A nanobody against a TPR repeat from Chlorobiaceae

The target is a TPR repeat from Chlorobiaceae.

Target sequence: MSGSVQFSTAILLLTLLLTAAEPAAGPLTAEEYYLSGKAKYHLKDYTGAIEDYNRAIELAPEVAKFFGSRGAAKRKLGDKRAAIADAQQAARLGDRQAQRILRFFGYDW

Starting nanobody, numbered sequentially rather than by an antibody scheme: QLQLVESGGGLVQAGGSMRLSCAASRNIADMILGWHRQAPGKQRELVAKILLTDASYADSVKGRFTISRDNTKNTVYLQMNSLKVEDTAVYYCAAFNDETMDLYWGQGTQVTVSS

Predicted starting complex, target first:
């Protein structure tokens, strides 16, 4: 009857120690969101990729490759204007691949 | 790897016509294909592009130039009519694969329009 209380308390304390000793499961970094978005892109989950790239951009809005990758996913969904806008932002941030692609399509930035 | 080889350039009188060809080393049916040109002292500029049957043109060549493709020959063409001295440039074939984001260029062919 009550013998399980001592044993349950020890199990709870051990569980708490194991969870407390593990690194906190914090939010992903910008780079981790970016890699998650790339994995979704390869699986053709372009909407999910865009969501992850949005989070990467929120955390690090100066990283050109996040905009370049979000633009590629938007292009796959047929949203050409939004894809061009993202490529333009990547180009402004110094992404030379985005600059070459924009020149191929005849856009400035 | 995709290789693009332009041909058909040369000397032509103003008002004349010329057709450029660009042979691809593999299937280009799903790619965006384009012709660019670089006049002396100028930056390279887009002249025409095509995806499937949807073609578009720079304002300076509309009504005079026509881009087309023959997927059975892996070839893209630029028909240039009513040529002007201002059309003198090196013309480059280009292809963009929007699956891989890869961009490929040919070596260029010289077009010289004499008055």
């Amino acid at each position: 009857m009550s013998g399980s209380v001592q044993f349950s308390t020890a199990i709870l304390l051990l569980t708490l120690l194991l969870t407390a000793a593990e690194p906190a499961a914090g939010p992903l970094t910008a780079e981790e969101y970016y890699l998650s978005g790339k994995a979704k892109y390869h699986l053709k989950d372009y909407t999910g990729a865009i969501e992850d790239y949005n989070r990467a951009i929120e955390l690090a809005p100066e990283v050109a490759k996040f905009f370049g990758s979000r633009g590629a996913a938007k292009r796959k969904l047929g949203d050409k204007r939004a894809a061009i806008a993202d490529a333009q932002q990547a180009a402004r941030l110094g992404d030379r691949q985005a600059q070459r692609i924009l020149r191929f399509f005849g856009y400035d930035w | 790897q995709l290789q693009l080889v332009e041909s058909g350039g040369g000397l032509v009188q103003a008002g004349g016509s010329m057709r450029l060809s660009c042979a691809a080393s593999r299937n280009i049916a799903d790619m965006i294909l384009g012709w660019h040109r670089q006049a002396p002292g100028k930056q390279r500029e887009l002249v025409a592009k095509i995806l499937l049957t949807d073609a578009s043109y720079a304002d300076s060549v509309k009504g005079r130039f026509t881009i087309s493709r023959d997927n059975t020959k892996n070839t893209v063409y630029l028909q240039m009519n009513s040529l002007k001295v201002e059309d003198t440039a090196v013309y480059y074939c280009a292809a963009f694969n929007d699956e891989t984001m890869d961009l490929y260029w040919g070596q260029g062919t010289q077009v010289t329009v004499s008055s």

Every structure and binding outcome described here comes from computation, not from experiment.

The first variant changes the binder's phenylalanine 96 to tryptophan, which in the prediction seems to hurt binding severely. In the starting design, which serves as the parent, this CDR3 residue lies against Ile101, Phe104 and Phe105, a hydrophobic patch on a helix of the target. With tryptophan, the nanobody cannot be placed reliably, perhaps because the larger ring is harder to accommodate.

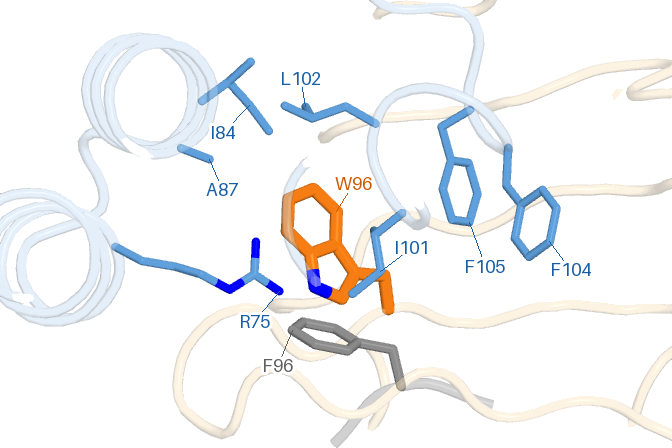
Phenylalanine 96 to tryptophan, with the old side chain in gray, the new one in orange and target residues, including Ile101, Phe104 and Phe105, in blue. In every panel, a dashed line is a polar contact in that particular model; the text counts only contacts that most of the models share.

Changing isoleucine 32 to methionine and glycine 34 to leucine, both in CDR1, is expected to leave binding about the same. Ile32 touches the target's Phe104 and Phe105, whereas Met32 keeps only Phe105; Leu34 reaches both rings, where glycine only grazed Phe104. The binder's Met101 and Trp105 gain contact with the target's Ile101 and Phe104, respectively, but its Lys49 leaves Phe105. Gains and losses may cancel, and the parent stays.

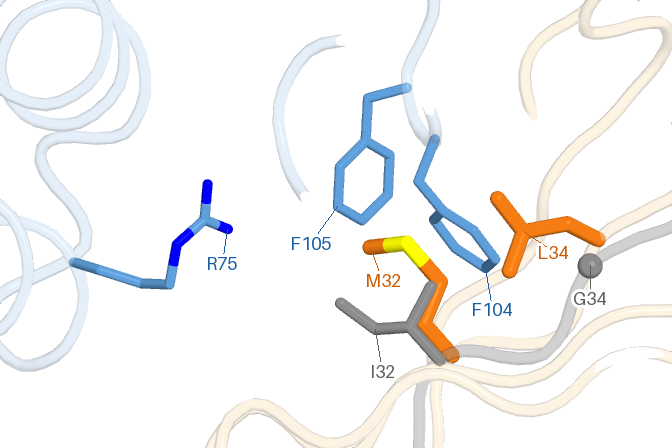
Isoleucine 32 to methionine and glycine 34 to leucine, beside the target's Arg75, Phe104 and Phe105.

The variant with phenylalanine 96 to arginine is predicted to bind more weakly than the parent. No dependable bound structure emerges. A flexible, charged side chain is probably a poor substitute for an aromatic ring against the target's nonpolar Ile101, Phe104 and Phe105.

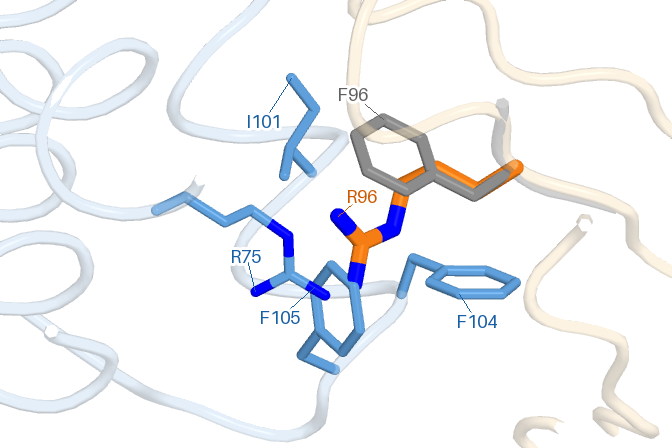
Phenylalanine 96 to arginine, superimposed on the parent's pose, with the target's Arg75, Ile101, Phe104 and Phe105.

Pairing glycine 34 to tyrosine with leucine 103 to tryptophan appears to do great harm to modelled binding. In the parent, Gly34 sits at the edge of the target's Phe104, and Leu103 of CDR3 rests on its Arg100 and Phe104. The variant has no well-defined position on the target. Crowding around Phe104 is a plausible cause, though either large ring could be responsible.

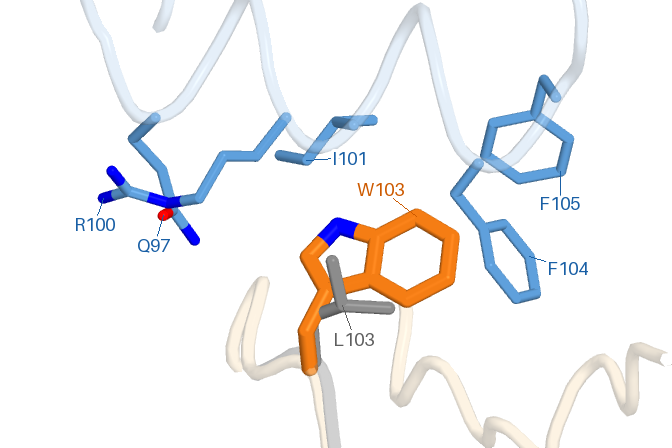
Leucine 103 to tryptophan, overlaid on the parent's pose, with the target's Arg100, Ile101 and Phe104.

The expectation for isoleucine 32 to valine together with leucine 51 to glutamate is much stronger binding. Leu51, in CDR2, has no consistent partner, but Glu51 forms salt bridges with the target's Arg75 and Lys80. The smaller Val32 still meets the target's Phe104 and Phe105, and the binder's Leu103 now also reaches Ile101. Placing a carboxylate by these basic side chains is an attractive explanation, although the mutations are not tested separately. This variant becomes the parent.

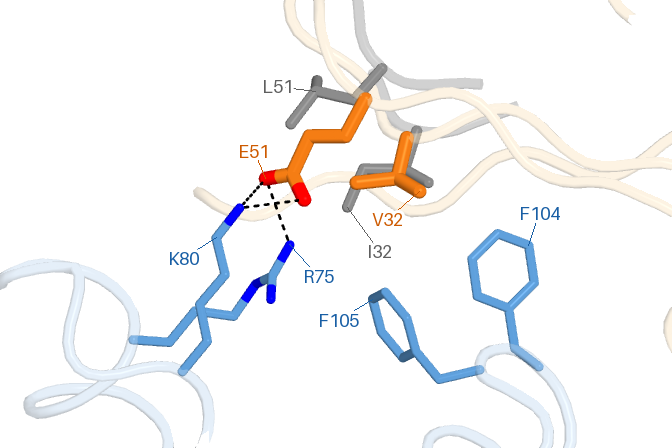
Isoleucine 32 to valine and leucine 51 to glutamate, with the target's Arg75, Lys80, Phe104 and Phe105.

With phenylalanine 96 to valine, the nanobody is computed to bind far more weakly than its new parent. The prediction settles on no clear complex. Valine is hydrophobic, but it is probably too short to span the target's Ile101, Phe104 and Phe105 as the ring does.

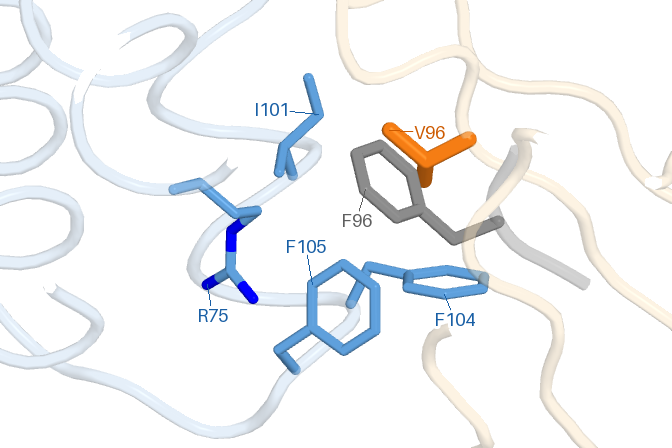
Phenylalanine 96 to valine, near the target's Arg75, Ile101, Phe104 and Phe105.

Mutating valine 32 to leucine seems, in the model, to weaken binding sharply. Leu32 retains the target's Phe104 but loses Phe105, and the disturbance spreads: the binder's Phe96 also loses Phe105, its Glu51 no longer pairs with Arg75, and its Leu46 leaves the target's loop residue Gly106. New packing of the binder's Met101 against the target's Gln97 and Ile101 does not compensate. Valine and isoleucine both branch next to the backbone, and that shape may suit this position better than leucine's.

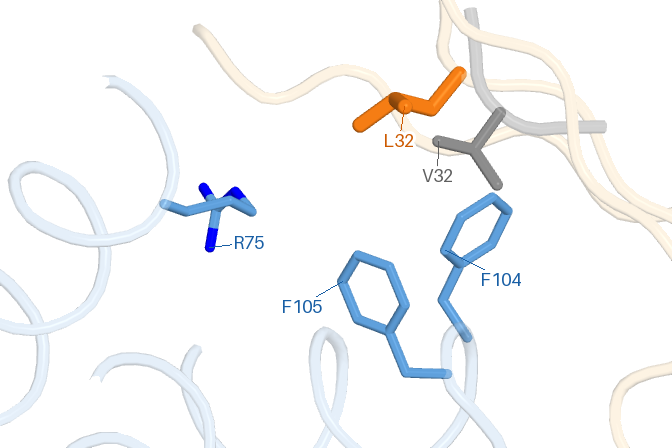
Valine 32 to leucine, with the target's Arg75, Phe104 and Phe105.

Valine 32 to threonine combined with aspartate 98 to serine is expected to weaken binding. Threonine resembles valine in shape and stays against the target's Phe104 and Phe105, but it brings a hydroxyl to a nonpolar surface. In CDR3, Asp98 lies along the target's Arg75 and forms a salt bridge with it, whereas Ser98 only brushes Arg75 and Lys76. The lost charge, the added polarity or both may account for the decline.

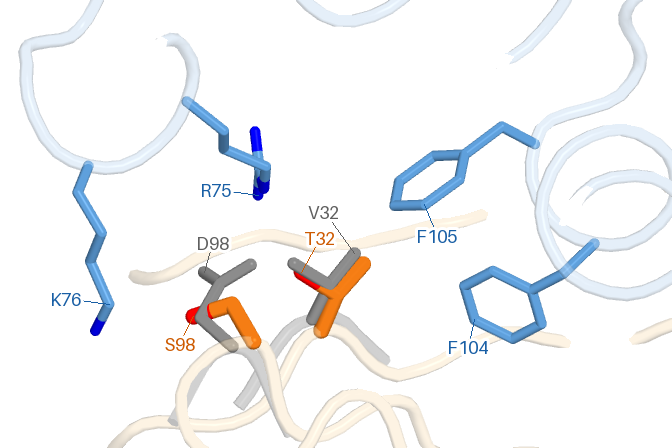
Valine 32 to threonine and aspartate 98 to serine, with the target's Arg75, Lys76, Phe104 and Phe105.

A variant carrying glutamate 51 to arginine and alanine 94 to phenylalanine has far lower predicted affinity than the parent. Its placement is uncertain, so any explanation rests on the parent's structure. Arginine would put a positive charge where Glu51 pairs with the target's Arg75 and Lys80, and phenylalanine would add bulk where the small Ala94 of CDR3 already meets the target's Phe104. Either could be disruptive.

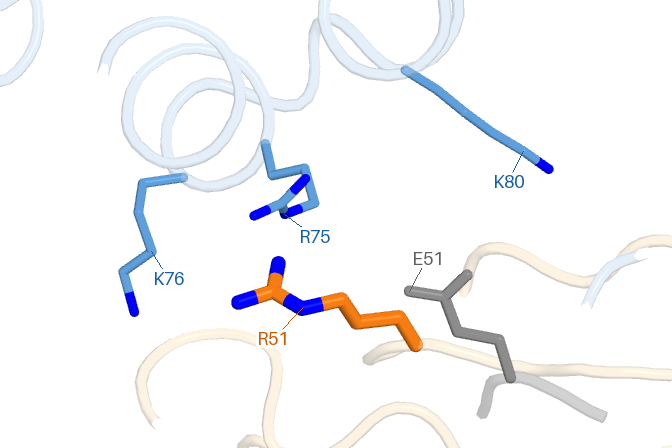
Glutamate 51 to arginine, beside the target's Arg75, Lys76 and Lys80.

Leucine 33 to glutamate with phenylalanine 96 to tyrosine looks very damaging to computed binding. The contacts do not explain why: residue 33, in CDR1, still only skims the target's Phe104, and Tyr96 keeps the parent's partners, Ile101, Phe104 and Phe105. Both mutations make a nonpolar side chain more polar, which could be costly if the new groups are shielded from water.

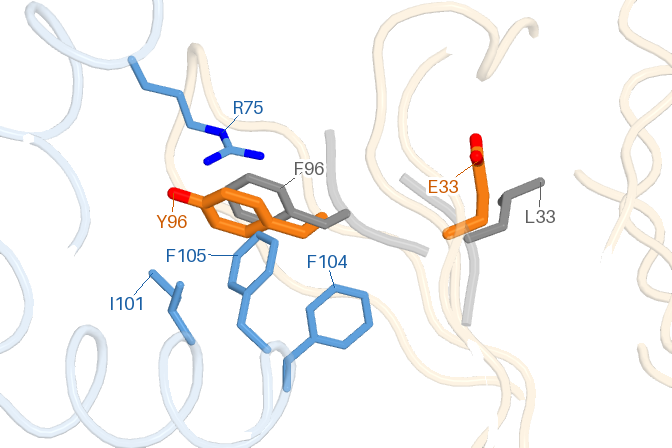
Leucine 33 to glutamate and phenylalanine 96 to tyrosine, with the target's Arg75, Ile101, Phe104 and Phe105.

For phenylalanine 96 to leucine, the expectation is much weaker binding. Leu96 reaches the same target residues as the ring, while the binder's Met101 replaces its Leu103 against the target's Ile101. So small a rearrangement hardly accounts for the loss. It may be that a flat aromatic face fits the target's phenylalanines more closely than a branched aliphatic group can.

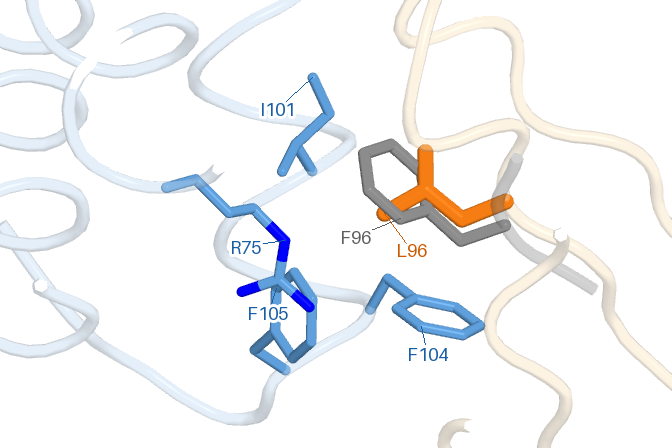
Phenylalanine 96 to leucine, among the target's Arg75, Ile101, Phe104 and Phe105.

The variant with leucine 33 to isoleucine and methionine 101 to glutamine is predicted to bind more strongly than the parent. Ile33, like leucine, has only glancing contact with the target's Phe104. In CDR3, Gln101 keeps the backbone hydrogen bond to the target's Gln97, although methionine's packing against Ala72 is absent from this model. No new contact explains the gain, and it cannot be assigned to either mutation alone. Both are carried forward in the new parent.

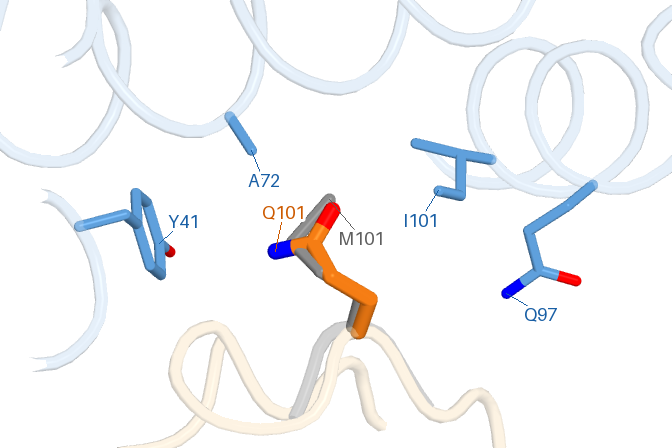
Methionine 101 to glutamine, with the target's Tyr41, Ala72, Gln97 and Ile101.

Alanine 94 to leucine together with phenylalanine 96 to aspartate appears to reduce modelled binding drastically. The parent uses both positions to hold the target's Phe104, and the variant yields no trustworthy complex. Aspartate would present a charge to the hydrophobic patch, and leucine may need more room than alanine leaves.

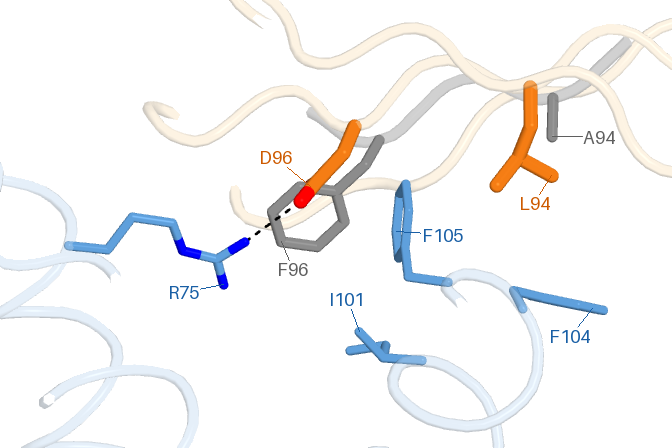
Alanine 94 to leucine and phenylalanine 96 to aspartate, with the target's Arg75, Ile101, Phe104 and Phe105.

Changing leucine 103 to valine is expected to strengthen binding. The shorter side chain gives up the target's Arg100 but stays against Ile101 and Phe104, and the binder's Phe96 gains contact with the target's Arg75. A more compact residue here may let CDR3 settle better against the helices. This variant becomes the parent.

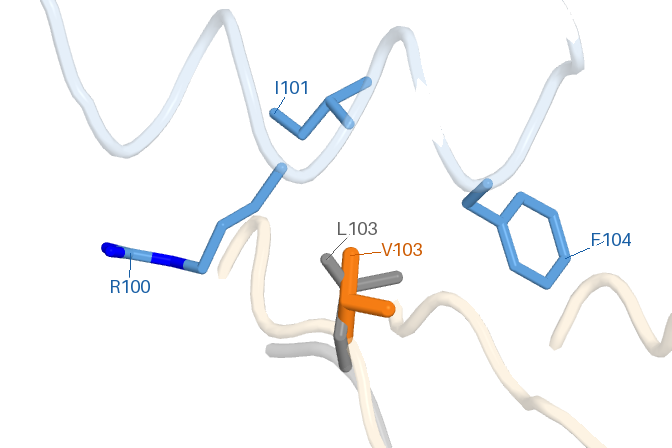
Leucine 103 to valine, beside the target's Arg100, Ile101 and Phe104.

With glutamate 51 to aspartate and phenylalanine 96 to valine, computed binding falls far below the parent's. The nanobody has no reliable placement. Aspartate keeps the charge but has less reach toward the target's Arg75 and Lys80, while valine removes the ring that lies against its Arg75, Ile101, Phe104 and Phe105. Because Val96 alone is very unfavorable in an earlier parent, the result says little about Asp51.

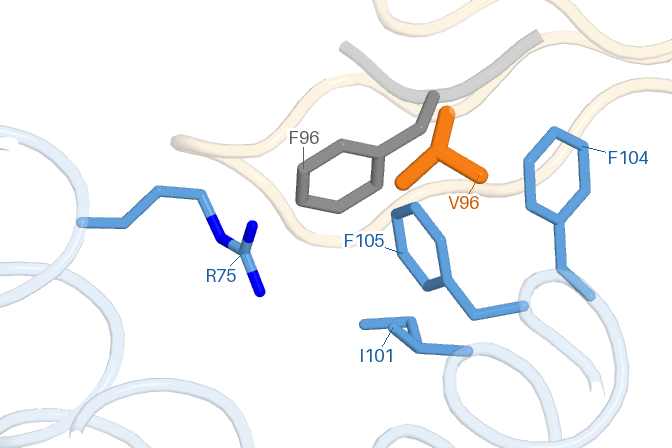
Phenylalanine 96 to valine, with the target's Arg75, Ile101, Phe104 and Phe105.

Phenylalanine 96 to tryptophan paired with aspartate 98 to proline seems, in the prediction, to hurt binding. Here tryptophan is accommodated and keeps all of phenylalanine's partners, but Pro98 loses the salt bridge to the target's Arg75 and makes no lasting contact. The binder's Gln101 shifts its packing from the target's Ala72, which it touches in this parent, to Gln97 and Ile101, and its Val103 reaches Arg100. The lost charge pair and the larger ring may both contribute, and the parent is retained.

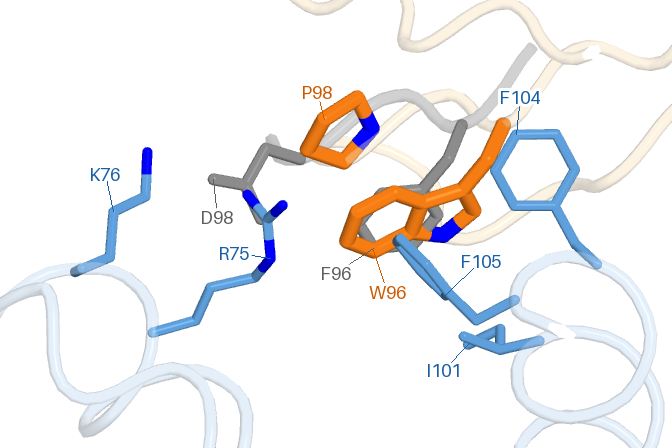
Phenylalanine 96 to tryptophan and aspartate 98 to proline, with the target's Arg75, Lys76, Ile101, Phe104 and Phe105.

The best design overall therefore carries isoleucine 32 to valine, leucine 33 to isoleucine, leucine 51 to glutamate, methionine 101 to glutamine and leucine 103 to valine. Its interface is modelled with confidence, and it is predicted to bind far better than the starting nanobody.

Final sequence: QLQLVESGGGLVQAGGSMRLSCAASRNIADMVIGWHRQAPGKQRELVAKIELTDASYADSVKGRFTISRDNTKNTVYLQMNSLKVEDTAVYYCAAFNDETQDVYWGQGTQVTVSS

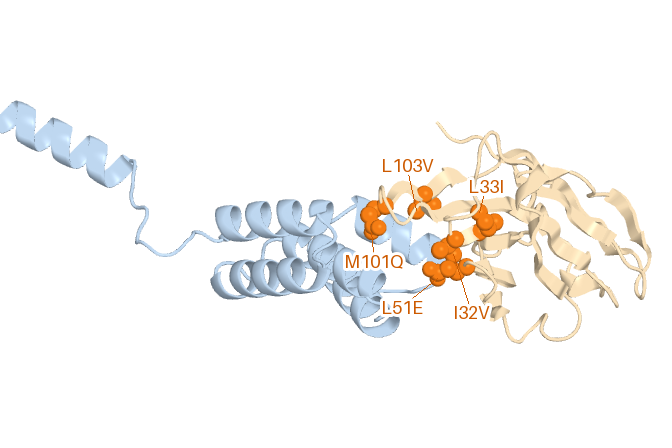
The whole final complex, with the target in pale blue, the binder in pale orange and side chains that differ from the start as orange spheres.

The predictions favor a binder that fits closely around the target's Ile101, Phe104 and Phe105. Phenylalanine at binder position 96 is central, since tryptophan, arginine, valine and leucine each fare worse as single mutations. Around it, the preferred design uses compact nonpolar side chains: Val32, Ala94 and Val103. The framework completes the enclosure, with His36 touching the target's Phe104 and hydrogen bonding to its backbone, and Leu46 and Lys49 lying against Phe105.

Beside this patch, the predictions favor acidic partners for the target's basic residues: Glu51 for Arg75 and Lys80, Asp98 for Arg75, and Glu99 for Lys76. Binder position 101 keeps a backbone hydrogen bond to the target's Gln97 as either methionine or glutamine. The clearest things to avoid are replacing Phe96 and putting leucine at position 32. On the less direct evidence of paired mutations, the predictions also discourage removing the negative charges at 51 and 98, adding polarity at 32 or 33, enlarging Ala94, and placing large aromatic rings at 34 and 103.